How can one small protein satisfy exposed backbone groups on β-strands while also covering the oily side chains and scattered charges around them? That is the problem posed by this site on a DUF5753 domain-containing protein from Streptomycetaceae. All structures and binding outcomes here are computed predictions, not measurements.

The target sequence is: MDVNALVEVRMARQSVLTGPNPPRLRVIVHEAAMLASAPEKGVIRDQLQRLLDVTSYSHITVQVLTLDAELHPGVTGGFTVFDFEQPGFDMVLLENLESSLYVEEPESVARYVEAFERLTAAALSFSKSRALIAELKERTR

The starting binder, 88 residues long, is: MLNIYVYWFNFGLDLDPPGPGPTSEEDIEQSKQALLAYFRAMIRFRAANPDGPSGLSPEEAAAKKAAIDAFIDAIFAKELEEFRARHR

The two are predicted to dock like this:
Amino acid sequence: MDVNALVEVRMARQSVLTGPNPPRLRVIVHEAAMLASAPEKGVIRDQLQRLLDVTSYSHITVQVLTLDAELHPGVTGGFTVFDFEQPGFDMVLLENLESSLYVEEPESVARYVEAFERLTAAALSFSKSRALIAELKERTR
Amino acid sequence: MLNIYVYWFNFGLDLDPPGPGPTSEEDIEQSKQALLAYFRAMIRFRAANPDGPSGLSPEEAAAKKAAIDAFIDAIFAKELEEFRARHR
């Protein structure tokens, strides 16, 4: 794995997300990710606060998928869909610690979009998601 | 326009606050260049890892770069047109 090329990808991603014309961003956070231990509890608490902060932006939506949600679409890790409003270059990025998979086949991309919509329907509403994030933040003192 | 859907299962998604959206043609151009840089970096990563699951040969990488450059150019030409119309 080329570490320099991976770092370049991650830095360029931040430029897109934090720039003056950011994309619309829909986020579903599994509750397990908010309960997973980091080396220090302050790191988890800071991430939860940042999730709360971004819920105030009109181009960002955040929902929480609870531990007891029945639907898990068979994905054991996170995924990112790039969905252009015009057809042609939609894709899915699957990342883990040591690998990256770029899914470009249209039928496969469509399955991940459908999976995301099912996750959206199974997740808590926007207001209930904010309430749970705030509650979990208070518990991680 | 690009929409990003993230299912975050792993710790580490970094969400810094974004800016307020475009107030000038320069903002749109900056956004276009950032997106071009992002997709080009992903292509370079894939070309640098040819044996990986999404590896690209040099020829495949060049073709994908040309295709995505043209696609992003077309999308942002339309976005710029719409911005001008709203600020006329």

The binder's first strand hydrogen-bonds to target strands on both sides, around Arg26 and Val81, and its loops and two helices spread over the neighbouring surface. Each variant is made from the best binder so far, called the template, and is compared with it.

What happens on changing isoleucine 4 to phenylalanine, tyrosine 5 to isoleucine and tyrosine 38 to phenylalanine? The variant ranks about the same, so the template stays. Binder Phe4 adds a contact with target Leu17, while Ile5 keeps its backbone pairing but gives up target Arg26 and Asp83. Binder Phe38 covers the same patch as the tyrosine did. Gains and losses may cancel.

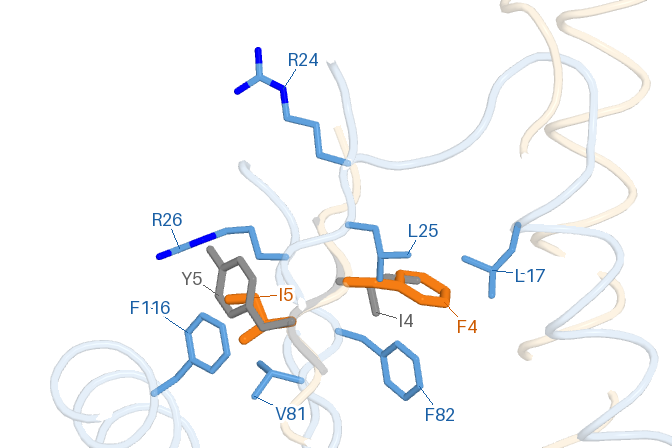
Isoleucine 4 to phenylalanine and tyrosine 5 to isoleucine, with old side chains gray, new ones orange and target residues, including Leu17, Arg26 and Phe116, blue. Here and below, any dashes link polar atoms that lie close in one sampled model; only those that persist from model to model count as bonds in the text.

How does the binder fare with isoleucine 4 to lysine, phenylalanine 39 to tyrosine and arginine 46 to glutamine? It is predicted to bind worse and cannot be placed reliably. In the template, Ile4 and Phe39 both lie against target Phe82, and Arg46 forms a salt bridge with target Glu104. Adding polar groups to an oily patch and removing a charge pair could each contribute.

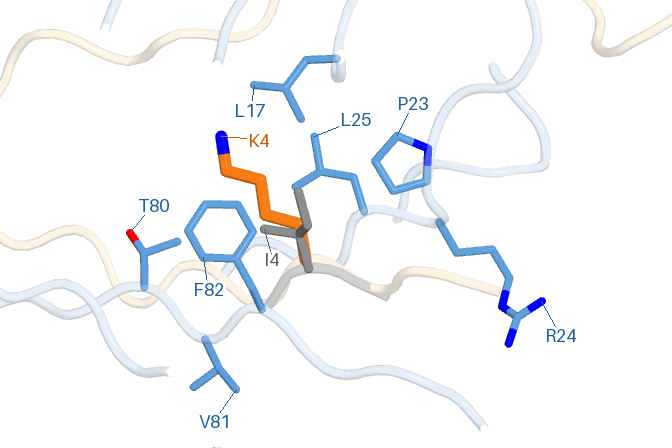
Isoleucine 4 to lysine, near target Pro23, Leu25 and Phe82.

What about proline 18 to tryptophan, alanine 48 to methionine and isoleucine 75 to tyrosine? This variant ranks far worse. The template's Pro18 rests against target Pro22, Tyr57 and His59, its Ala48 against Asp2 and its Ile75 against Phe84. Every replacement is larger, so crowding is plausible, but there is no dependable structure to confirm it.

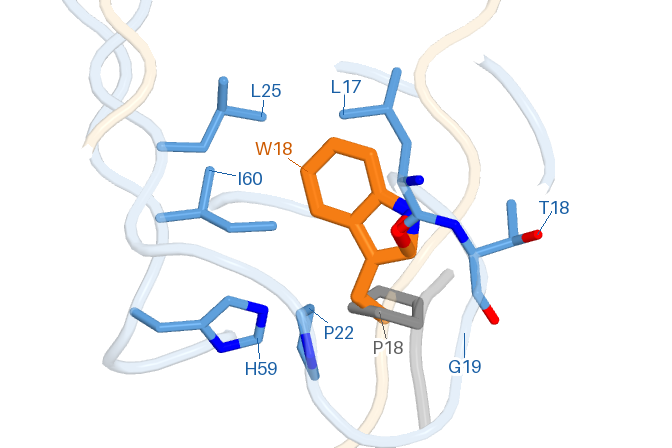
Proline 18 to tryptophan, near target Pro22, His59 and Ile60.

What follows from leucine 2 to lysine, isoleucine 68 to tryptophan and glutamate 79 to tyrosine? Predicted binding is worse. Binder Lys2 still makes backbone hydrogen bonds but loses the leucine's contacts with target Pro23, Phe82 and Phe84. Binder Trp68 reaches target Phe84 and Tyr79 keeps a hydrogen bond to target Asn21, leaving the lost nonpolar cover at position 2 as the likeliest cost.

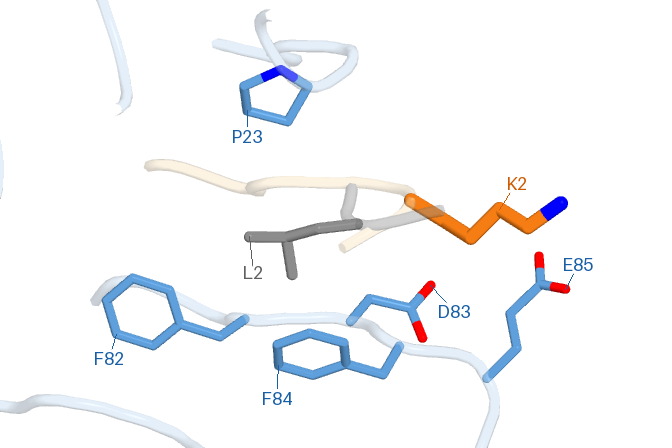
Leucine 2 to lysine, near target Pro23, Phe82 and Phe84.

Where do valine 6 to alanine, alanine 67 to lysine and lysine 78 to leucine leave the design? It ranks far worse, and its placement is uncertain. The template's Val6 pairs through its backbone with target Arg26 and Ile28, and alanine, which favors strands less, may loosen that pairing. Binder Lys67 also brings a charge to a position facing target Phe89, while the old Lys78 only grazes target Gln86.

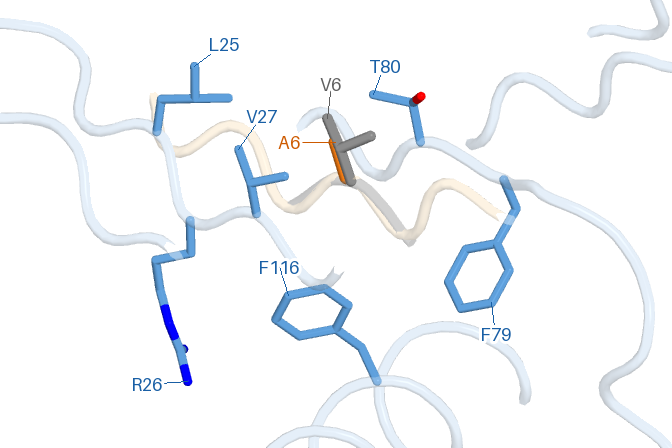
Valine 6 to alanine, near target Leu25, Arg26 and Val27.

What is the effect of asparagine 3 to leucine, phenylalanine 45 to isoleucine and lysine 64 to proline? The variant is predicted to bind far worse, with no trustworthy arrangement. The template's Phe45 spans target Met1, Ala5, Leu6 and Ser100, which isoleucine may be too small to do. Binder Pro64 removes a salt bridge to target Glu104 and could distort the second helix. The old Asn3 meets target Asp83 through its backbone alone.

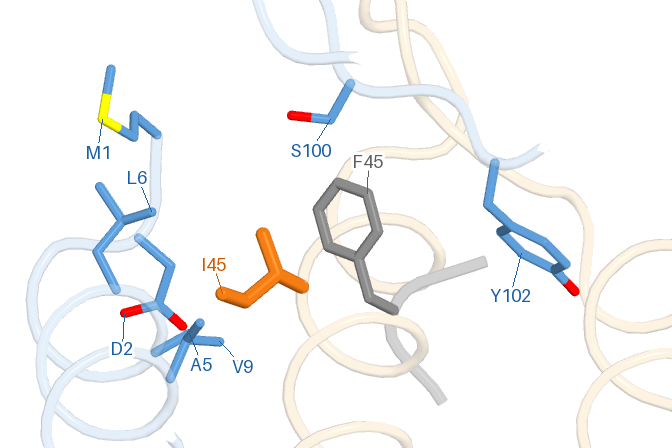
Phenylalanine 45 to isoleucine, near target Met1, Ala5, Leu6 and Ser100.

How do leucine 2 to asparagine, alanine 37 to proline and serine 54 to lysine compare with the template? Together they rank far worse. The complex is too uncertain to read, but each change has a possible cost. Binder Asn2 offers a polar group to a nonpolar patch, Pro37 interrupts the first helix's hydrogen bonding, and Lys54 replaces a serine that bonds to the backbone of target Tyr102.

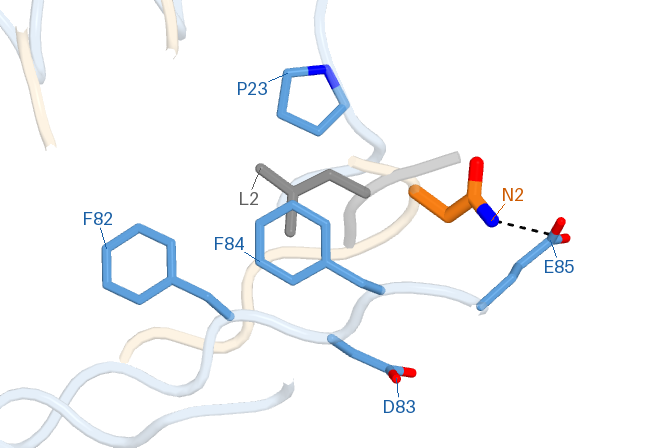
Leucine 2 to asparagine, near target Pro23, Phe82 and Phe84.

And leucine 2 to serine, with alanine 67 to glutamate and phenylalanine 71 to alanine? This combination is predicted to bind worse. Binder Ser2 and Glu67 make no lasting contact, and Ala71 keeps target Phe89 but no longer reaches Phe84 or Gln86. The target's cluster of phenylalanines is left less covered, which probably explains the decline.

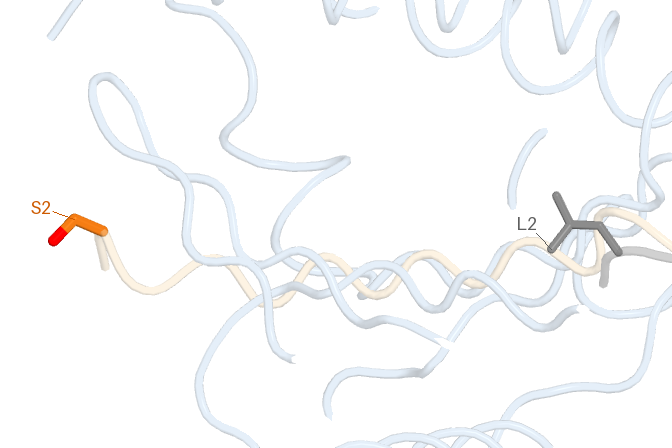
Leucine 2 to serine, with the old binder laid onto the new pose and no target residue close enough to draw.

What comes of valine 6 to isoleucine and tryptophan 8 to alanine? The variant ranks better and becomes the template. Both binder positions keep their backbone hydrogen bonds along target Arg26, Ile28 and His30, while the tryptophan's contact with target Val29 disappears. The contacts do not explain the gain, though they suggest that pairing here needs no large ring.

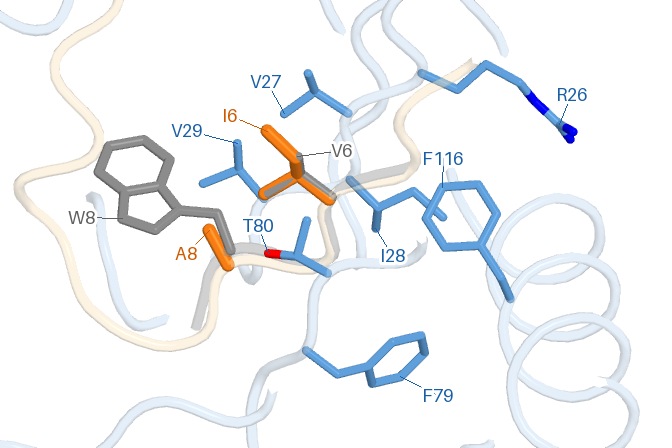
Valine 6 to isoleucine and tryptophan 8 to alanine, near target Arg26, Val27, Ile28 and Val29.

How does this template respond to isoleucine 28 to glutamate and phenylalanine 39 to isoleucine? Predicted binding is far worse, and no reliable complex emerges. Binder Ile28 only brushes target Asn21, whereas Phe39 sits among target Phe82, Phe84 and Met91. A shorter, branched side chain may fill that space poorly, although the new charge could share the blame.

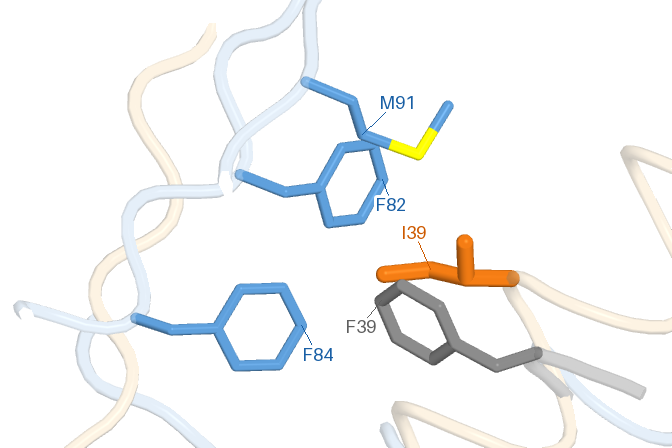
Phenylalanine 39 to isoleucine, near target Phe82, Phe84 and Met91.

What do tyrosine 7 to serine, leucine 13 to proline and proline 17 to glutamine do? The variant is predicted to bind better, and all three changes carry forward. Binder Ser7 gives up the ring's contacts with target residues such as Ile28, Phe116 and Leu119, but stays paired with Phe79 and gains a hydrogen bond to His30. Binder Pro13 settles against target Val27, while Gln17 remains peripheral. The new hydrogen bond or a better seated loop may be responsible.

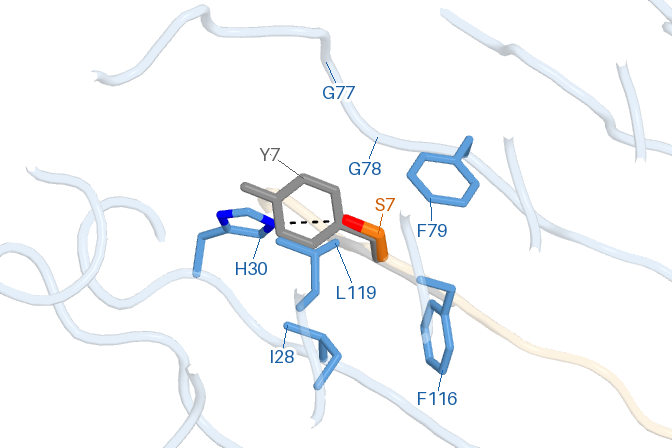
Tyrosine 7 to serine, near target Ile28, His30 and Phe79.

What results from glycine 21 to glutamine, glutamine 30 to isoleucine and phenylalanine 45 to arginine? The design ranks far worse. Binder Arg45 hydrogen-bonds to target Ser100 but loses Met1 and puts a charged side chain beside target Leu6 and Val9, probably a poor trade. Binder Gln21 loses the backbone bond to target Pro20, which Ile30 still touches. The binder also shifts, parting its Ser7 from target His30.

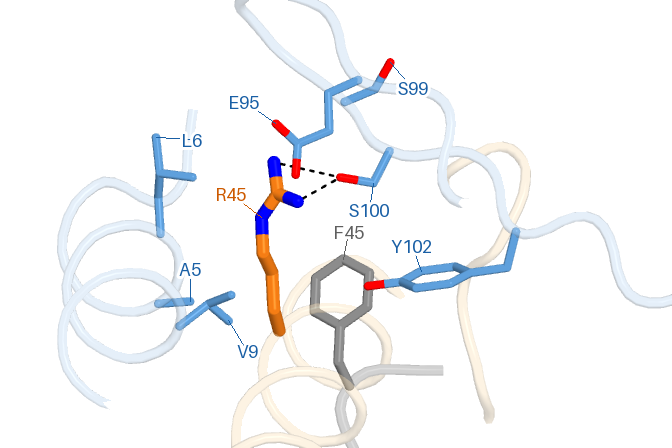
Phenylalanine 45 to arginine, near target Ala5, Leu6, Val9 and Ser100.

How about glycine 21 to glutamate, leucine 35 to valine and isoleucine 68 to methionine? This variant ranks far better and takes over as the template. Binder Glu21 loses the backbone bond to target Pro20, but new backbone bonds join binder Gly19 to target Leu17 and binder Pro20 to target Asn21. Binder Val35 and Met68 keep the existing contacts with target Val16 and Phe89, respectively. The loop's new pairing may account for the gain, though no change is tested alone.

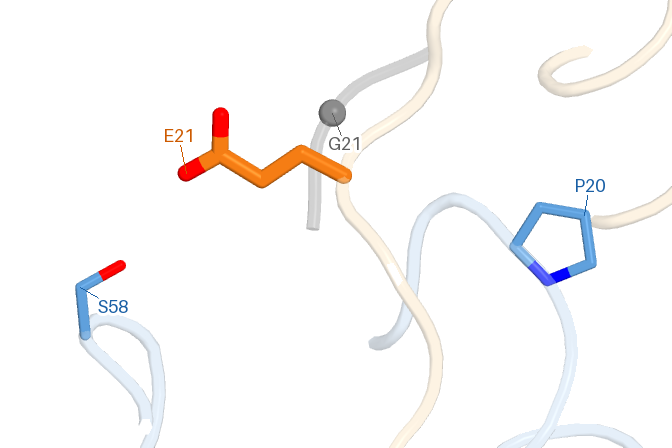
Glycine 21 to glutamate, near target Pro20 and Ser58.

What happens with tyrosine 5 to tryptophan, phenylalanine 71 to tyrosine and glutamate 79 to tryptophan? The result is predicted to bind far worse. Binder Trp5 pairs with target Phe79 instead of Val81, and the displaced strand takes Leu2 away from its nonpolar patch. Binder Tyr71 gains a hydrogen bond to the backbone of target Phe84, while Trp79 loses the bond to target Asn21. The altered strand alignment, or register, looks like the main cost.

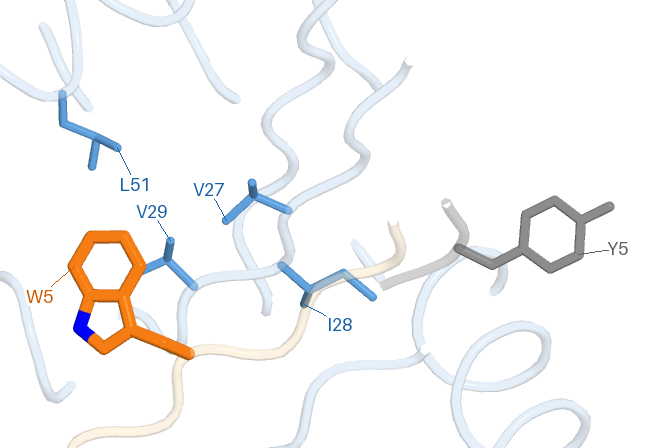
Tyrosine 5 to tryptophan, near target Val27, Val29 and Leu51, with the old binder laid onto the new pose.

Where do asparagine 49 to leucine and glutamate 79 to leucine place the binder? It ranks far worse, with its position on the target unresolved. The template's Asn49 hydrogen-bonds to the backbone of target Asp2, and its Glu79 to target Asn21. A leucine side chain can do neither, suggesting that at least one of these polar residues matters.

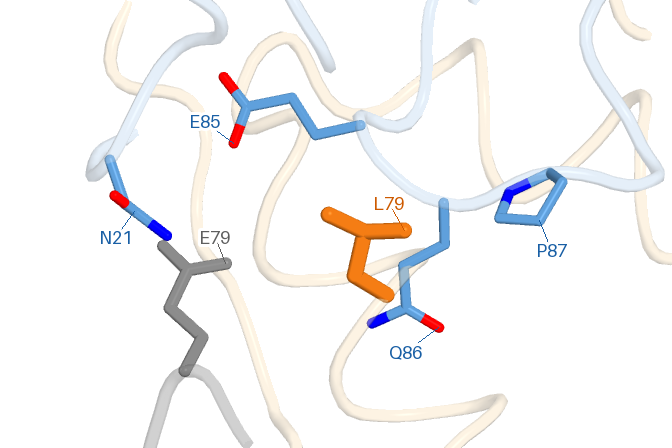
Glutamate 79 to leucine, near target Asn21 and Gln86, with the variant laid onto the earlier design's pose.

What is the outcome of methionine 1 to glutamate, asparagine 3 to serine and phenylalanine 76 to methionine? Predicted binding is far worse. The template's Asn3 bonds to target Asp83 and Glu85, whereas Ser3 pairs with target Gly78 in a shifted strand. Binder positions 1 and 76 go from marginal contact to none that persists. Losing the asparagine may free the strand, and binder Glu1 may be repelled by the same acidic target residues.

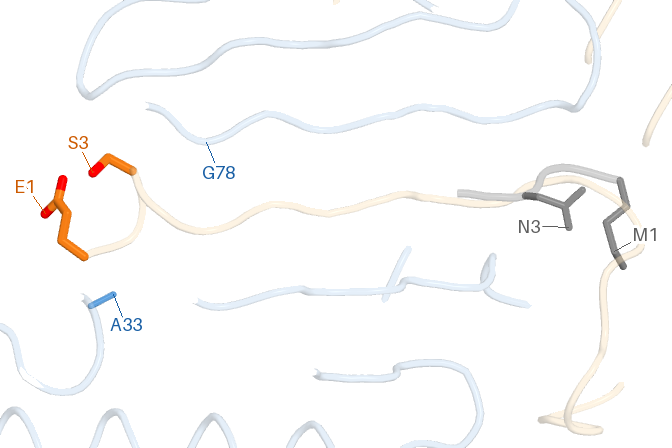
Asparagine 3 to serine and methionine 1 to glutamate, with target Ala33 and Gly78 and the old binder laid onto the new pose.

How do leucine 2 to methionine and asparagine 10 to histidine fare? The pair ranks far worse. Binder Met2 has no stable contact, and position 10 moves from the vicinity of target Val29 and Ala33 to bond with Arg24 and Asp83. Those target residues normally hold the start of the binder's strand, so either change could be favoring a competing arrangement.

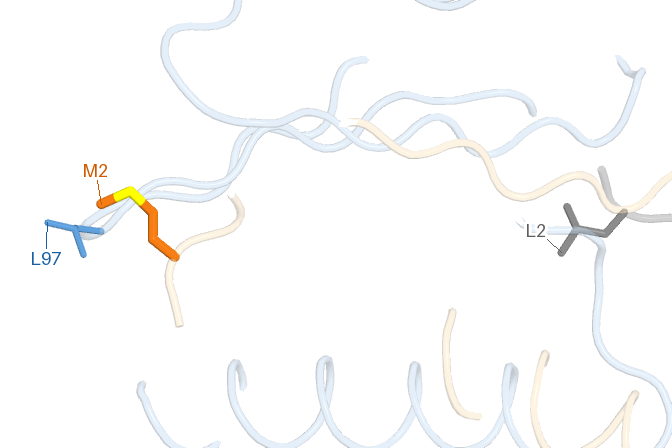
Leucine 2 to methionine, near target Leu97, with the old binder laid onto the new pose.

What if tyrosine 5 to tryptophan comes with methionine 68 to leucine? This variant is predicted to bind far worse. Binder Leu68 still meets target Phe89, but Trp5 again pairs with target Phe79 and lies against Val27, Val29 and Leu51, while binder Leu2 loses its patch. The same slip with different accompanying changes points to the tryptophan, which lacks the tyrosine's hydrogen bond to target Asp83. Isoleucine also lacked that bond in a tolerated variant, so bulk is the likelier cause.

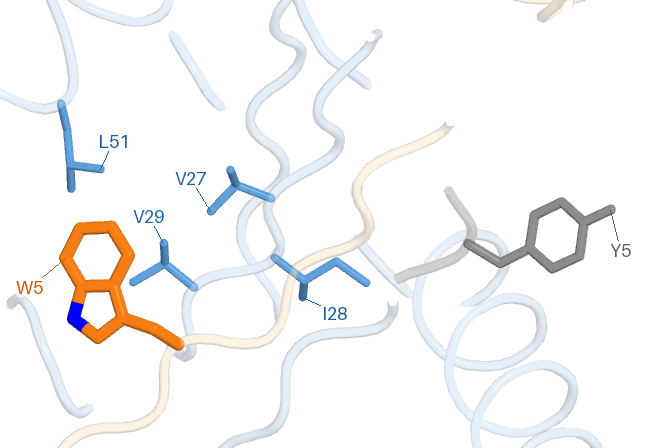
Tyrosine 5 to tryptophan, beside target Val27, Ile28, Val29 and Leu51, with the old binder laid onto the new pose.

What follows from asparagine 10 to isoleucine, valine 35 to tryptophan and phenylalanine 71 to glycine? The variant ranks far worse. Binder Trp35 reaches beyond target Val16 to Pro23, Phe82 and Phe84, and binder Leu2 loses Pro23 and Phe82, as though the two compete for space. Binder Gly71 gives up the ring's contacts and may weaken its helix, while Ile10 stays at the margin.

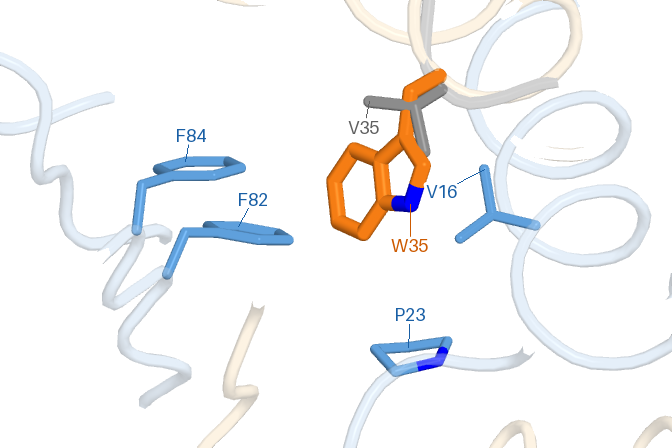
Valine 35 to tryptophan, near target Val16, Pro23, Phe82 and Phe84.

The best design overall is the template carrying Ile6, Ser7, Ala8, Pro13, Gln17, Glu21, Val35 and Met68. It is predicted to bind far better than the starting binder, and its interface is modelled with confidence.

Its sequence is: MLNIYISAFNFGPDLDQPGPEPTSEEDIEQSKQAVLAYFRAMIRFRAANPDGPSGLSPEEAAAKKAAMDAFIDAIFAKELEEFRARHR

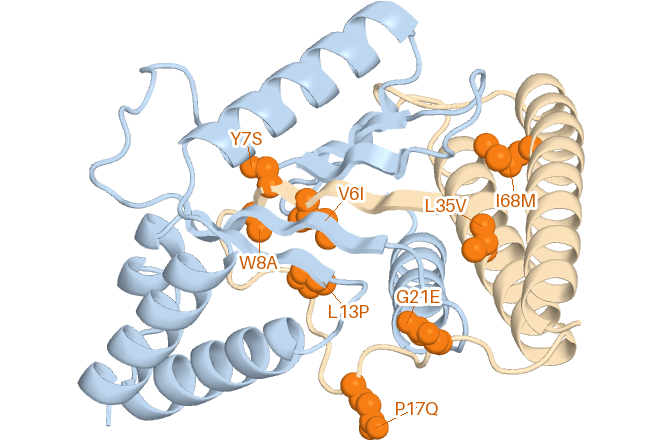
The whole final complex, with the target pale blue, the binder pale orange and side chains that differ from the start as orange spheres.

The predictions favor a binder whose first strand stays in register between the target's strands. In that strand, Leu2 and a nonpolar residue at position 4 cover target Pro23 and Phe82, while Asn3 and Tyr5 hydrogen-bond to target Glu85 and Asp83. Farther along, they favor branched Ile6 followed by small Ser7 and Ala8, with the serine bonding to target His30, and then a loop whose backbone pairs with target Leu17 and Asn21.

On the binder's helices, the favored pattern is aromatic Phe39 and Phe71 around target Phe84, Phe45 against the target's first helix, and modest nonpolar side chains at positions 35 and 68. Binder Asn49, Ser54 and Glu79 supply hydrogen bonds, while Arg46 and Lys64 pair with target Glu104. Because the changes come in groups, these individual roles remain inferences. The predictions disfavor charged or polar replacements on the oily patches, tryptophan at positions 5 and 35, proline within the helices, and trading the outlying hydrogen bonds for hydrocarbon.